The target is a transglutaminase-like domain-containing protein from Candidatus Peregrinibacteria.

Target sequence: MSEQPTSSEMPLEFSALVQQFMRLPREKKLVAAYEFVRDIAYGNIGSRSAFDVLDAKKGTCSGKHALLKLLLQELGEEVQSWFAKHNFGKFPIHPWPSELAELQDKDIPDYHDFLKLKVGNEWVTVDAVFDKPLTALGFPALEWDGKTSMQLPIDASEIFPAEGEMEDHKKQLISGLPEEAQKKRKEFLTAMTAWLDANRSSKF

Starting antibody Fv, with VH and VL each numbered sequentially: VH: QVQLQQPGAEVVKPGASVRLSCKASGYVFKFYNMNWVKQRPGQGLEWIGNINPHLGLSNHNEKFKSKATLTADTSSSTAYMQLSSLTSDDSAVYYCARLSNLRPGLDYWGQGTTLTVSS VL: DVQMTQSPASLSVSVGETVTITCRASENINNYLAWYQQKQGKSPQLLVYAASNLAAGVPSRFSGSGSGTQYSLKINSLQSEDFGSYYCQHSGESTITFGSGTKLEIK

Computed backbone of the complex, before any changes:
């Protein structure tokens, strides 16, 4: 039947999701896409692939924002990938869980992914990293109105645009950290994911 | 464990409406479309339609567009199908079934509700 | 809309035989085809997704194959528990279409 030339094949679920968002009024479309991705559970799955995140319904900032970027681009939006350097030892959870106490206030550098979206003539910050149920565990609430900049949920020391493919640039940034820092970063992500899996509300 | 719970039976009179329910558990309800399937005695499977619980948007087989209204309540993880202007042709088993993630297929099914339209 | 033509409508076969059920789509469906088994009085159960992948727990005597518009479900060395009805199903972006079904009767 109808066939469009493509440079890559999209999974059916993703294409179907795009078409469903396209049925919404313009003022609701962006917020609905944001909320879909935001509410994917935060946690490490060992992949930054957008479709792996969609399949697993779990991902960290890189994977969740890869998915959101792709979704927004398919909805016709101009989107850029950006990084914010921050410290996992000062992760924005209050109170810190006792299970992670050995990592609290340590120097654990990380590069947080987020997006900038063109809205009118301005580039606004969009961050979907923490799912809404995490607020019960002391994480910041993330809400976006579809038009104004969000405040980043982490305490950023440097903010800069991604160059080239975001995943490749992220790998370069992480590999440039001291080896001990890279190990601590992995340790934090693994421990946080395990703690979240054990402590999330299971009632959906 | 994913479960889709449906009432076992409903008996209604011709001309009435009925609302069938499908309560989901064991997964995040809003992330998966819910499908409804009709099966008359001794007959095959007919797709009625689906609903996206996150967006509240539905699609229908054209045959059922005026017969069935699909809704979802994310707070109770329950999908609903209302069937209107019931006739004896509406007597059937009605299944709810979840469309799988990136592996398209109806991977979990309810046990079905047997609807009897009887004067 | 995609139309699915499933054949045969019924089969009567003996335990140990090999059965092939076919499903033809009115257009290329890019392997978005699933197969279901429905035993008497039970809900359908997914056997195969994406044309050729077995669902979890499905015995290896079942296999799916095909591409484009032509698809098949094969049951090698039929067992007594395999009787029932079989359906193919296409998933489009917004709609689903079932084949008419194949009733498999064991002699």
């Amino acid at each position: 039947m109808s066939e469009q030339p493509t440079s890559s094949e999209m999974p059916l679920e993703f294409s179907a999701l795009v078409q469903q968002f396209m049925r919404l009024p313009r003022e609701k479309k962006l917020v609905a896409a944001y909320e879909f991705v935001r509410d994917i559970a935060y946690g490490n799955i060992g992949s930054r692939s957008a479709f792996d995140v969609l399949d697993a319904k779990k991902g960290t900032c890189s994977g969740k924002h890869a998915l959101l970027k792709l979704l927004l681009q398919e909805l016709g939006e101009e989107v850029q990938s950006w990084f914010a350097k921050h410290n996992f030892g000062k992760f924005p959870i209050h109170p810190w869980p006792s299970e992670l106490a050995e990592l609290q206030d340590k120097d654990i550098p990380d590069y947080h992914d987020f997006l900038k979206l063109k809205v009118g003539n301005e580039w606004v910050t969009v961050d979907a990293v923490f799912d809404k149920p995490l607020t019960a565990l002391g994480f910041p609430a993330l809400e976006w109105d579809g038009k104004t900049s969000m405040q980043l949920p982490i305490d950023a020391s440097e903010i800069f645009p991604a160059e080239g493919e975001m995943e490749d640039h992220k790998k370069q940034l992480i590999s440039g950290l001291p080896e001990e820092a890279q190990k601590k970063r992995k340790e934090f992500l693994t421990a946080m994911t395990a703690w979240l899996d054990a402590n999330r509300s299971s009632k959906f | 464990q994913v479960q889709l719970q449906q009432p076992g039976a409903e008996v209604v009179k011709p001309g009435a409406s009925v609302r069938l329910s499908c309560k989901a558990s064991g997964y995040v309800f809003k992330f998966y479309n819910m499908n409804w399937v009709k099966q008359r005695p001794g007959q095959g499977l007919e797709w009625i339609g689906n609903i996206n619980p996150h967006l509240g948007l539905s699609n229908h087989n054209e045959k059922f567009k005026s017969k069935a209204t699909l809704t979802a309540d994310t707070s109770s993880s329950t999908a609903y199908m209302q069937l209107s202007s019931l006739t004896s042709d509406d007597s059937a088993v009605y299944y709810c079934a979840r469309l799988s993630n990136l592996r398209p297929g109806l991977d979990y099914w309810g046990q079905g509700t047997t609807l009897t339209v009887s004067s | 809309d995609v139309q699915m033509t499933q054949s045969p409508a019924s089969l009567s076969v003996s335990v140990g035989e090999t059965v092939t059920i076919t499903c033809r789509a009115s257009e290329n469906i890019n392997n978005y085809l699933a197969w279901y088994q429905q035993k008497q009085g039970k809900s359908p159960q997914l056997l195969v997704y994406a044309a050729s992948n077995l669902a979890a727990g499905v015995p290896s005597r079942f296999s799916g194959s095909g591409s484009g518009t032509q698809y098949s479900l094969k049951i090698n060395s039929l067992q007594s528990e395999d009787f029932g009805s079989y359906y193919c199903q296409h998933s489009g972006e917004s709609t689903i279409t079932f084949g008419s079904g194949t009733k498999l009767e064991i002699k």

Every structure and outcome here comes from computed predictions, not from measurement.

The first trial makes the swap VH R103→N in CDR-H3, where the arginine only grazes target D55. Following this swap, the target is predicted to be bound far worse than by the starting design, which remains the template, the best design so far. The variant has no reliable pose, and so faint a contact does not explain the loss. Arginine may offer a useful charge near the acidic D55, or help shape the loop.

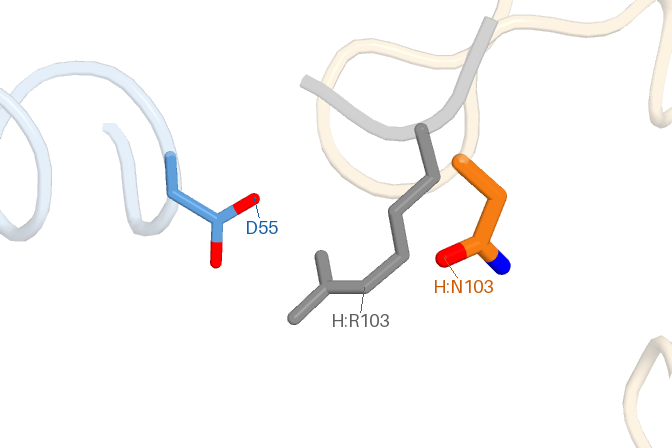
VH R103→N laid onto the template's pose near target D55, with the old side chain gray, the new one orange and the target blue. Each close-up shows one of several predicted models, with close polar atoms joined by dashes; a bond that most other predictions lack is treated as absent in the text.

The next trial is VH F31→Y/L57→T. F31, in CDR-H1, nestles against target F36, D39, I40 and K57, while L57, in CDR-H2, rests on target R23. Predicted binding with this pair worsens sharply, and no dependable pose emerges. Tyrosine's hydroxyl may fit poorly where the plain ring sat, or threonine may be too short to reach the target's arginine, but the two effects cannot be separated.

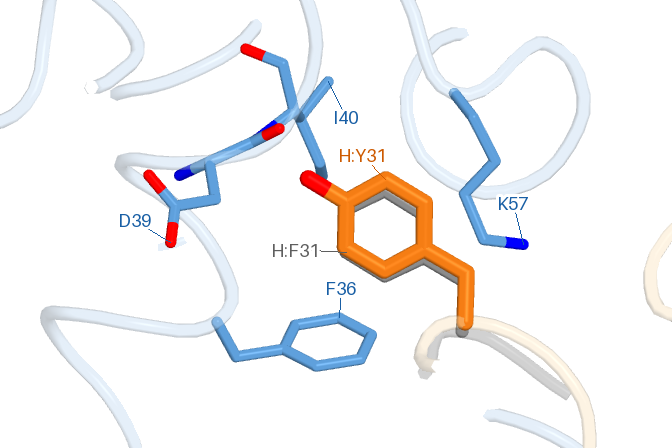
VH F31→Y laid onto the template's pose, with target F36, D39, I40 and K57.

VH S58→A/VL S91→V replaces two serines. VH S58, in CDR-H2, hydrogen-bonds through its backbone to target R23, and VL S91, in CDR-L3, brushes target L12. The pair is predicted to strengthen binding and becomes the template. VH A58 keeps the backbone bond, which needs no serine hydroxyl, and VL V91 now packs against target L12. A nonpolar valine is a plausible partner for leucine, though neither swap is tested alone.

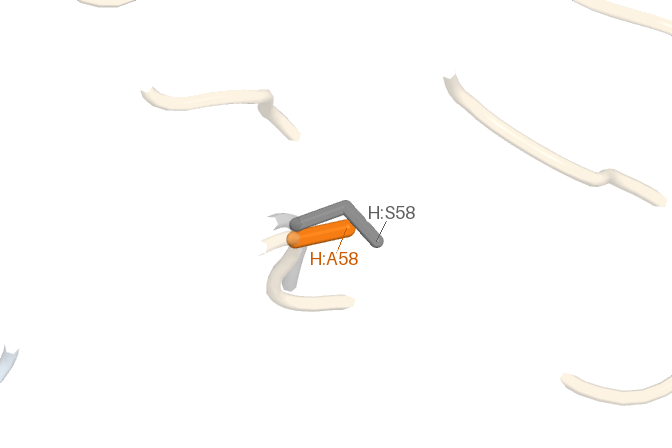
VH S58→A, with no target residue close enough to be drawn.

In VH F31→L/L102→A, the old phenylalanine lies against target F36, D39, I40 and K57, and the old CDR-H3 leucine against target P11 and D55. The prediction places this variant far below the template. VH L31 keeps the other contacts but loses target D39, and VH A102 retains only target D55. Elsewhere, VH H54 leaves target F21, VH P104 leaves target L12, and VH K30 comes near the similarly charged target R38. Shrinking both side chains may shift how the whole antibody sits.

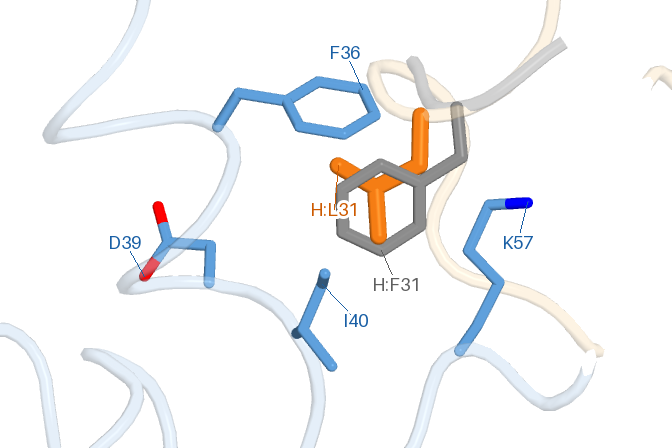
VH F31→L beside target F36, D39, I40 and K57.

VH N101→F changes a CDR-H3 asparagine that touches target E13 and hydrogen-bonds to target K57. Under this swap, modelled binding is better, and F101 joins the template. The ring gives up the hydrogen bond but lies against both target L12 and E13, and VL E93 gains contact with target A16. VH H54 loses target F21, VH L102 loses target P11, and a salt bridge from VH R103 to target D55 disappears. Covering the nonpolar surface around target L12 probably outweighs those losses.

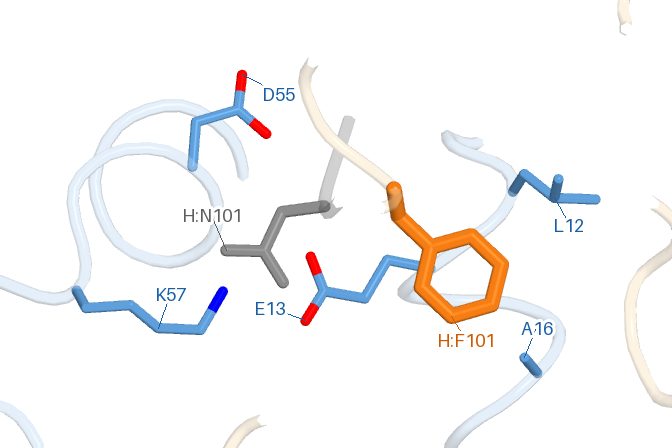
VH N101→F with target L12, E13, A16, D55 and K57.

VH F101→P/VL G92→E alters that ring on target L12 and E13, along with a CDR-L3 glycine that skims the same leucine. The short version: much worse predicted binding, with no credible pose. Proline removes the aromatic surface and constrains the backbone, while glutamate brings bulk and charge beside a hydrophobic residue. Either could be responsible.

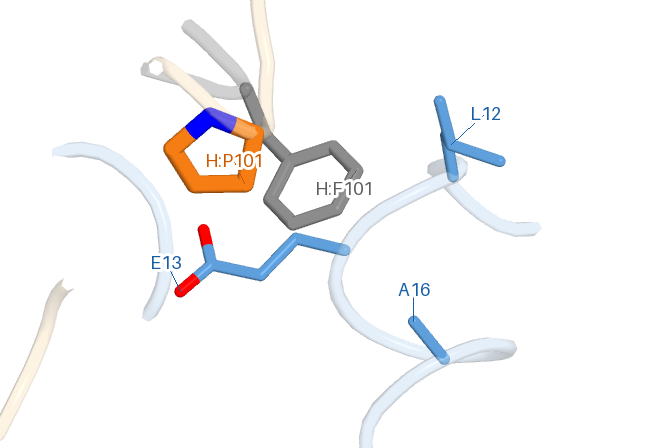
VH F101→P with target L12, E13 and A16.

The trial VH N52→D/VL Y32→W involves a CDR-H2 asparagine that both hydrogen-bonds to and leans on target Q20, and a CDR-L1 tyrosine resting on target L12. Following these swaps, the target is expected to be bound far worse than by the template. VL W32 still meets the leucine, but VH D52 loses the hydrogen bond and hardly reaches the glutamine. Aspartate lacks asparagine's side-chain hydrogen-bond donor and is costlier to bury, which makes it the likelier cause without clearing the bulkier tryptophan.

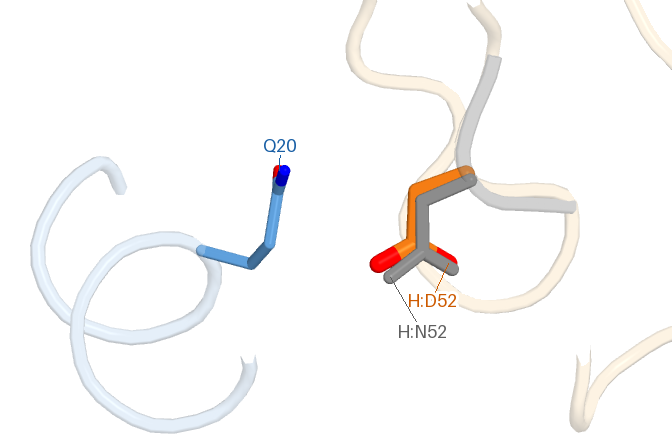
VH N52→D beside target Q20.

VH L57→Y/L102→Y exchanges two leucines. In the template, VH L57 contacts target Q20, R23 and L24, and VH L102 contacts target D55. Computed binding with the tyrosines worsens greatly, and the variant cannot be placed with confidence. One or both rigid rings may be too large for the space, though there are no contacts to confirm it.

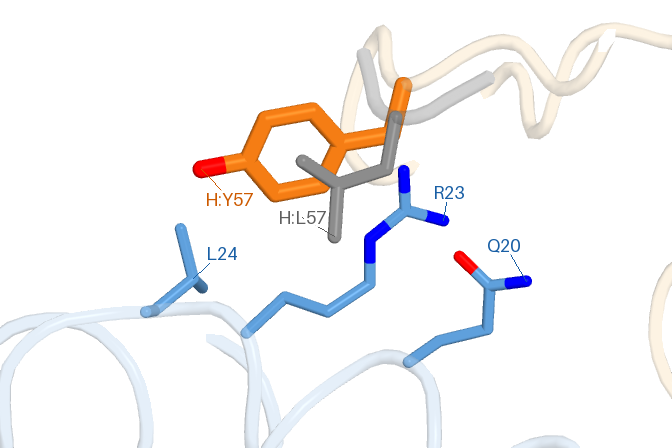
VH L57→Y with target Q20, R23 and L24.

VH F31→L/N52→D changes both the ring against target F36, D39, I40 and K57 and the amide bonded to target Q20. The combination is predicted to weaken binding severely and yields no trustworthy pose. Each swap shed a contact when tried with a different partner, so together they may loosen the hold of both CDR-H1 and CDR-H2.

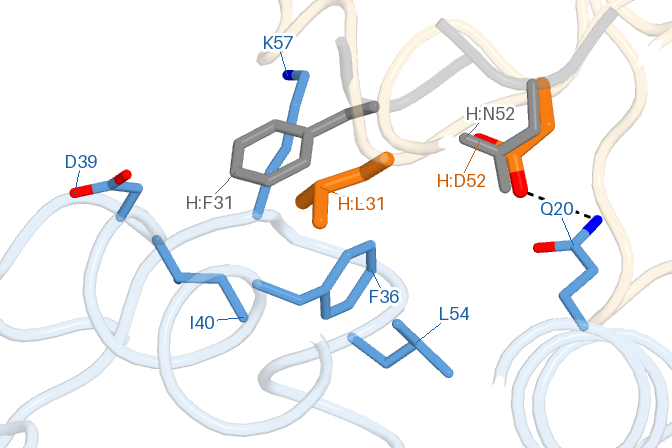
VH F31→L/N52→D with target Q20, F36, D39, I40, L54 and K57.

VH F101→S/L102→D acts on neighbours in CDR-H3, the first lying on target L12 and E13 and the second on target D55. The prediction puts this variant below the template. VH S101 hydrogen-bonds to target E13 and K57 but no longer covers L12. VH D102 keeps contact with target D55 and adds a backbone hydrogen bond, at the price of bringing two negative charges together. The new bonds apparently fail to repay the lost nonpolar packing, the repulsion, or both.

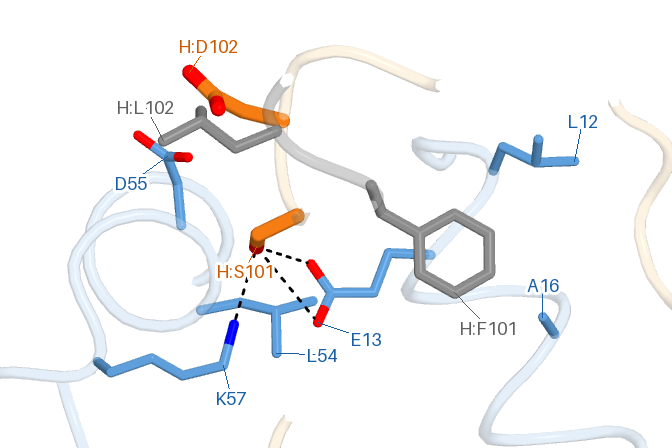
VH F101→S/L102→D with target L12, E13, A16, L54, D55 and K57.

Next comes VH H54→I/VL V91→K. The CDR-H2 histidine hydrogen-bonds to the backbone of target A32 and sits against target E35 and F36, while the valine, in this template, makes only glancing contact with target L12. In short, binding is predicted to be far worse, and the pose is uncertain. Isoleucine cannot reproduce the histidine's hydrogen bond, and lysine would put a charge near the target's leucine, so both may contribute.

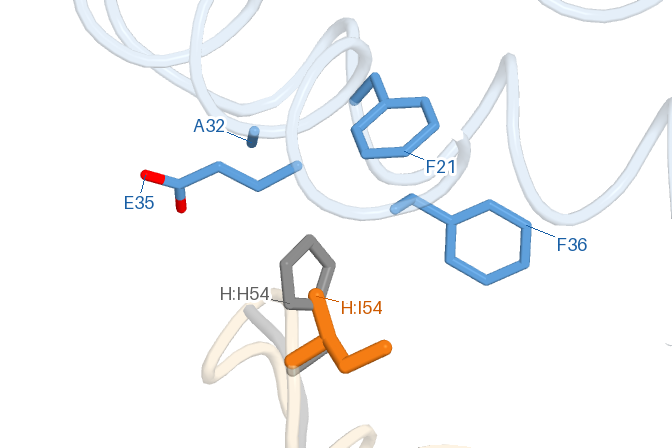
VH H54→I laid onto the template's pose, with target F21, A32, E35 and F36.

VH L102→A/VL N30→K changes the leucine on target D55 and a CDR-L1 asparagine with no lasting target contact. Under these swaps, predicted binding is better, and both enter the template. VH A102 only grazes target D55, and VL K30 finds no steady partner, so the contacts do not explain the gain. Leucine may be of little use beside a carboxylate, or lysine may attract the target's acidic residues from a distance. The result also suggests that VH F31→L drove the earlier loss when paired with this alanine, although the template was different then.

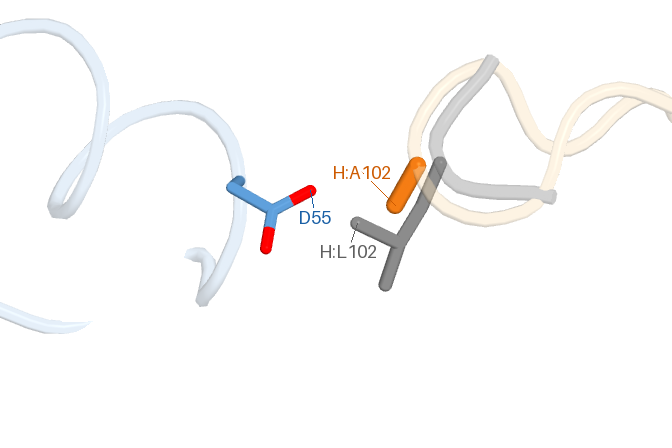
VH L102→A beside target D55.

VH F29→D/F101→S replaces two phenylalanines. F29, in CDR-H1, has no consistent contact with the target, whereas F101 now spans target L12, E13 and A16. Following these swaps, the target is predicted to be bound far more weakly than by the template, with no reliable pose. Serine at VH 101 again accompanies a loss, consistent with a useful ring there. A phenylalanine at VH 29 usually points inward and supports its loop, so aspartate might also unsettle CDR-H1.

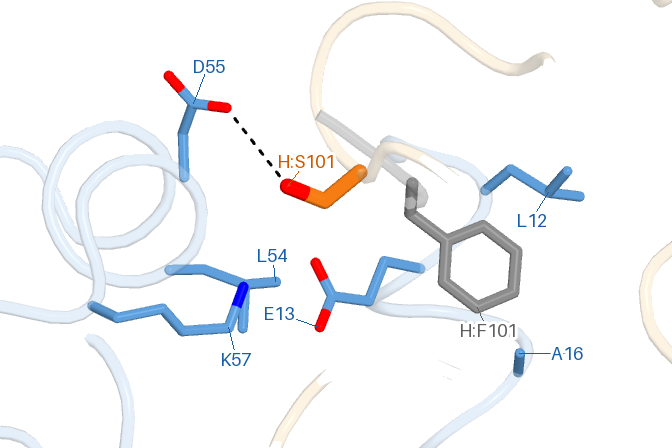
VH F101→S with target L12, E13, A16, L54, D55 and K57.

VH F31→I changes only the residue set against target F36, D39, I40 and K57. Modelled binding with isoleucine worsens steeply, no convincing pose is found, and the template stands. Here the loss belongs to a single position, where hydrophobicity alone is evidently not enough. The site probably favors a flat, unsubstituted ring, which also fits the paired trials containing leucine or tyrosine.

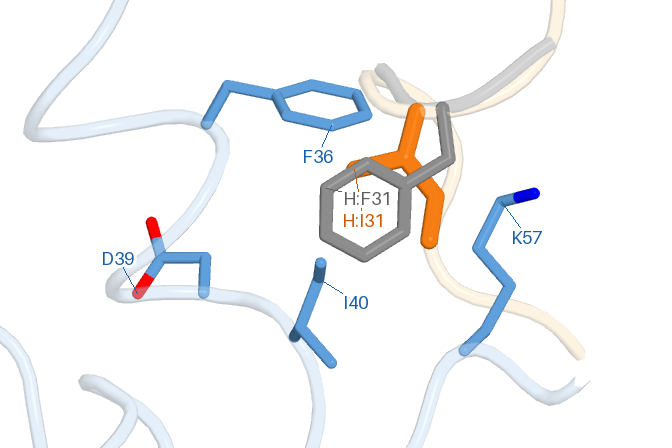
VH F31→I beside target F36, D39, I40 and K57.

The best design overall carries VH S58→A/N101→F/L102→A and VL N30→K/S91→V. It is predicted to bind far better than the starting antibody, and its interface is modelled with confidence.

Final sequence: VH: QVQLQQPGAEVVKPGASVRLSCKASGYVFKFYNMNWVKQRPGQGLEWIGNINPHLGLANHNEKFKSKATLTADTSSSTAYMQLSSLTSDDSAVYYCARLSFARPGLDYWGQGTTLTVSS VL: DVQMTQSPASLSVSVGETVTITCRASENIKNYLAWYQQKQGKSPQLLVYAASNLAAGVPSRFSGSGSGTQYSLKINSLQSEDFGSYYCQHVGESTITFGSGTKLEIK

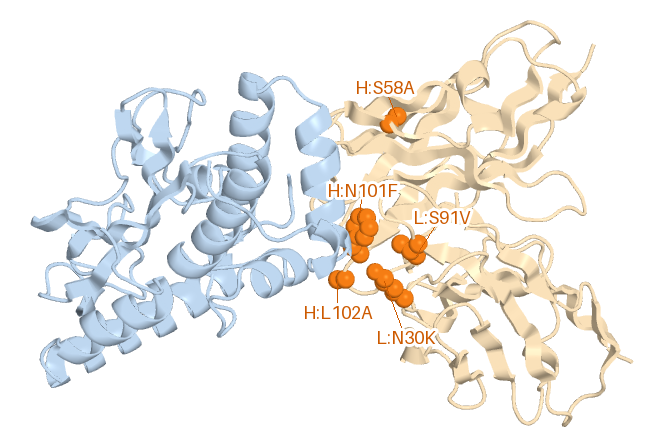
The whole final complex, with the target pale blue, the antibody pale orange and the side chains that differ from the start as orange spheres.

The predictions favor a binder with phenylalanine at two places: VH 31, against target F36, D39, I40 and K57, and VH 101, across target L12, E13 and A16. Single swaps support both choices. VL Y32 and E93 add cover around target L12, and the paired trials favor valine at nearby VL 91.

In CDR-H2, the favored designs keep polar side chains with specific partners: VH N52 for target Q20 and VH H54 for the backbone of target A32. VH L55 and L57 supply aliphatic packing along target Q20, F21, R23 and L24, while VH N59 and the backbone of VH 58 hydrogen-bond to target R23. The salt bridge from VH K30 to target D39 and the hydrogen bond from VL S94 to target Q19 are present but untested. Alanine suffices at VH 102, at least alongside VL K30, and arginine is worth keeping at VH 103 despite its scant contact.

The predictions argue most directly against isoleucine at VH 31 and asparagine at VH 103. With less certainty, because the swaps come in pairs, they also disfavor leucine or tyrosine at VH 31, losing the hydrogen bonds at VH 52 and 54, tyrosines at VH 57 and 102, an acid facing target D55, and new charges at VH 29 or at VL 91 and 92 beside target L12.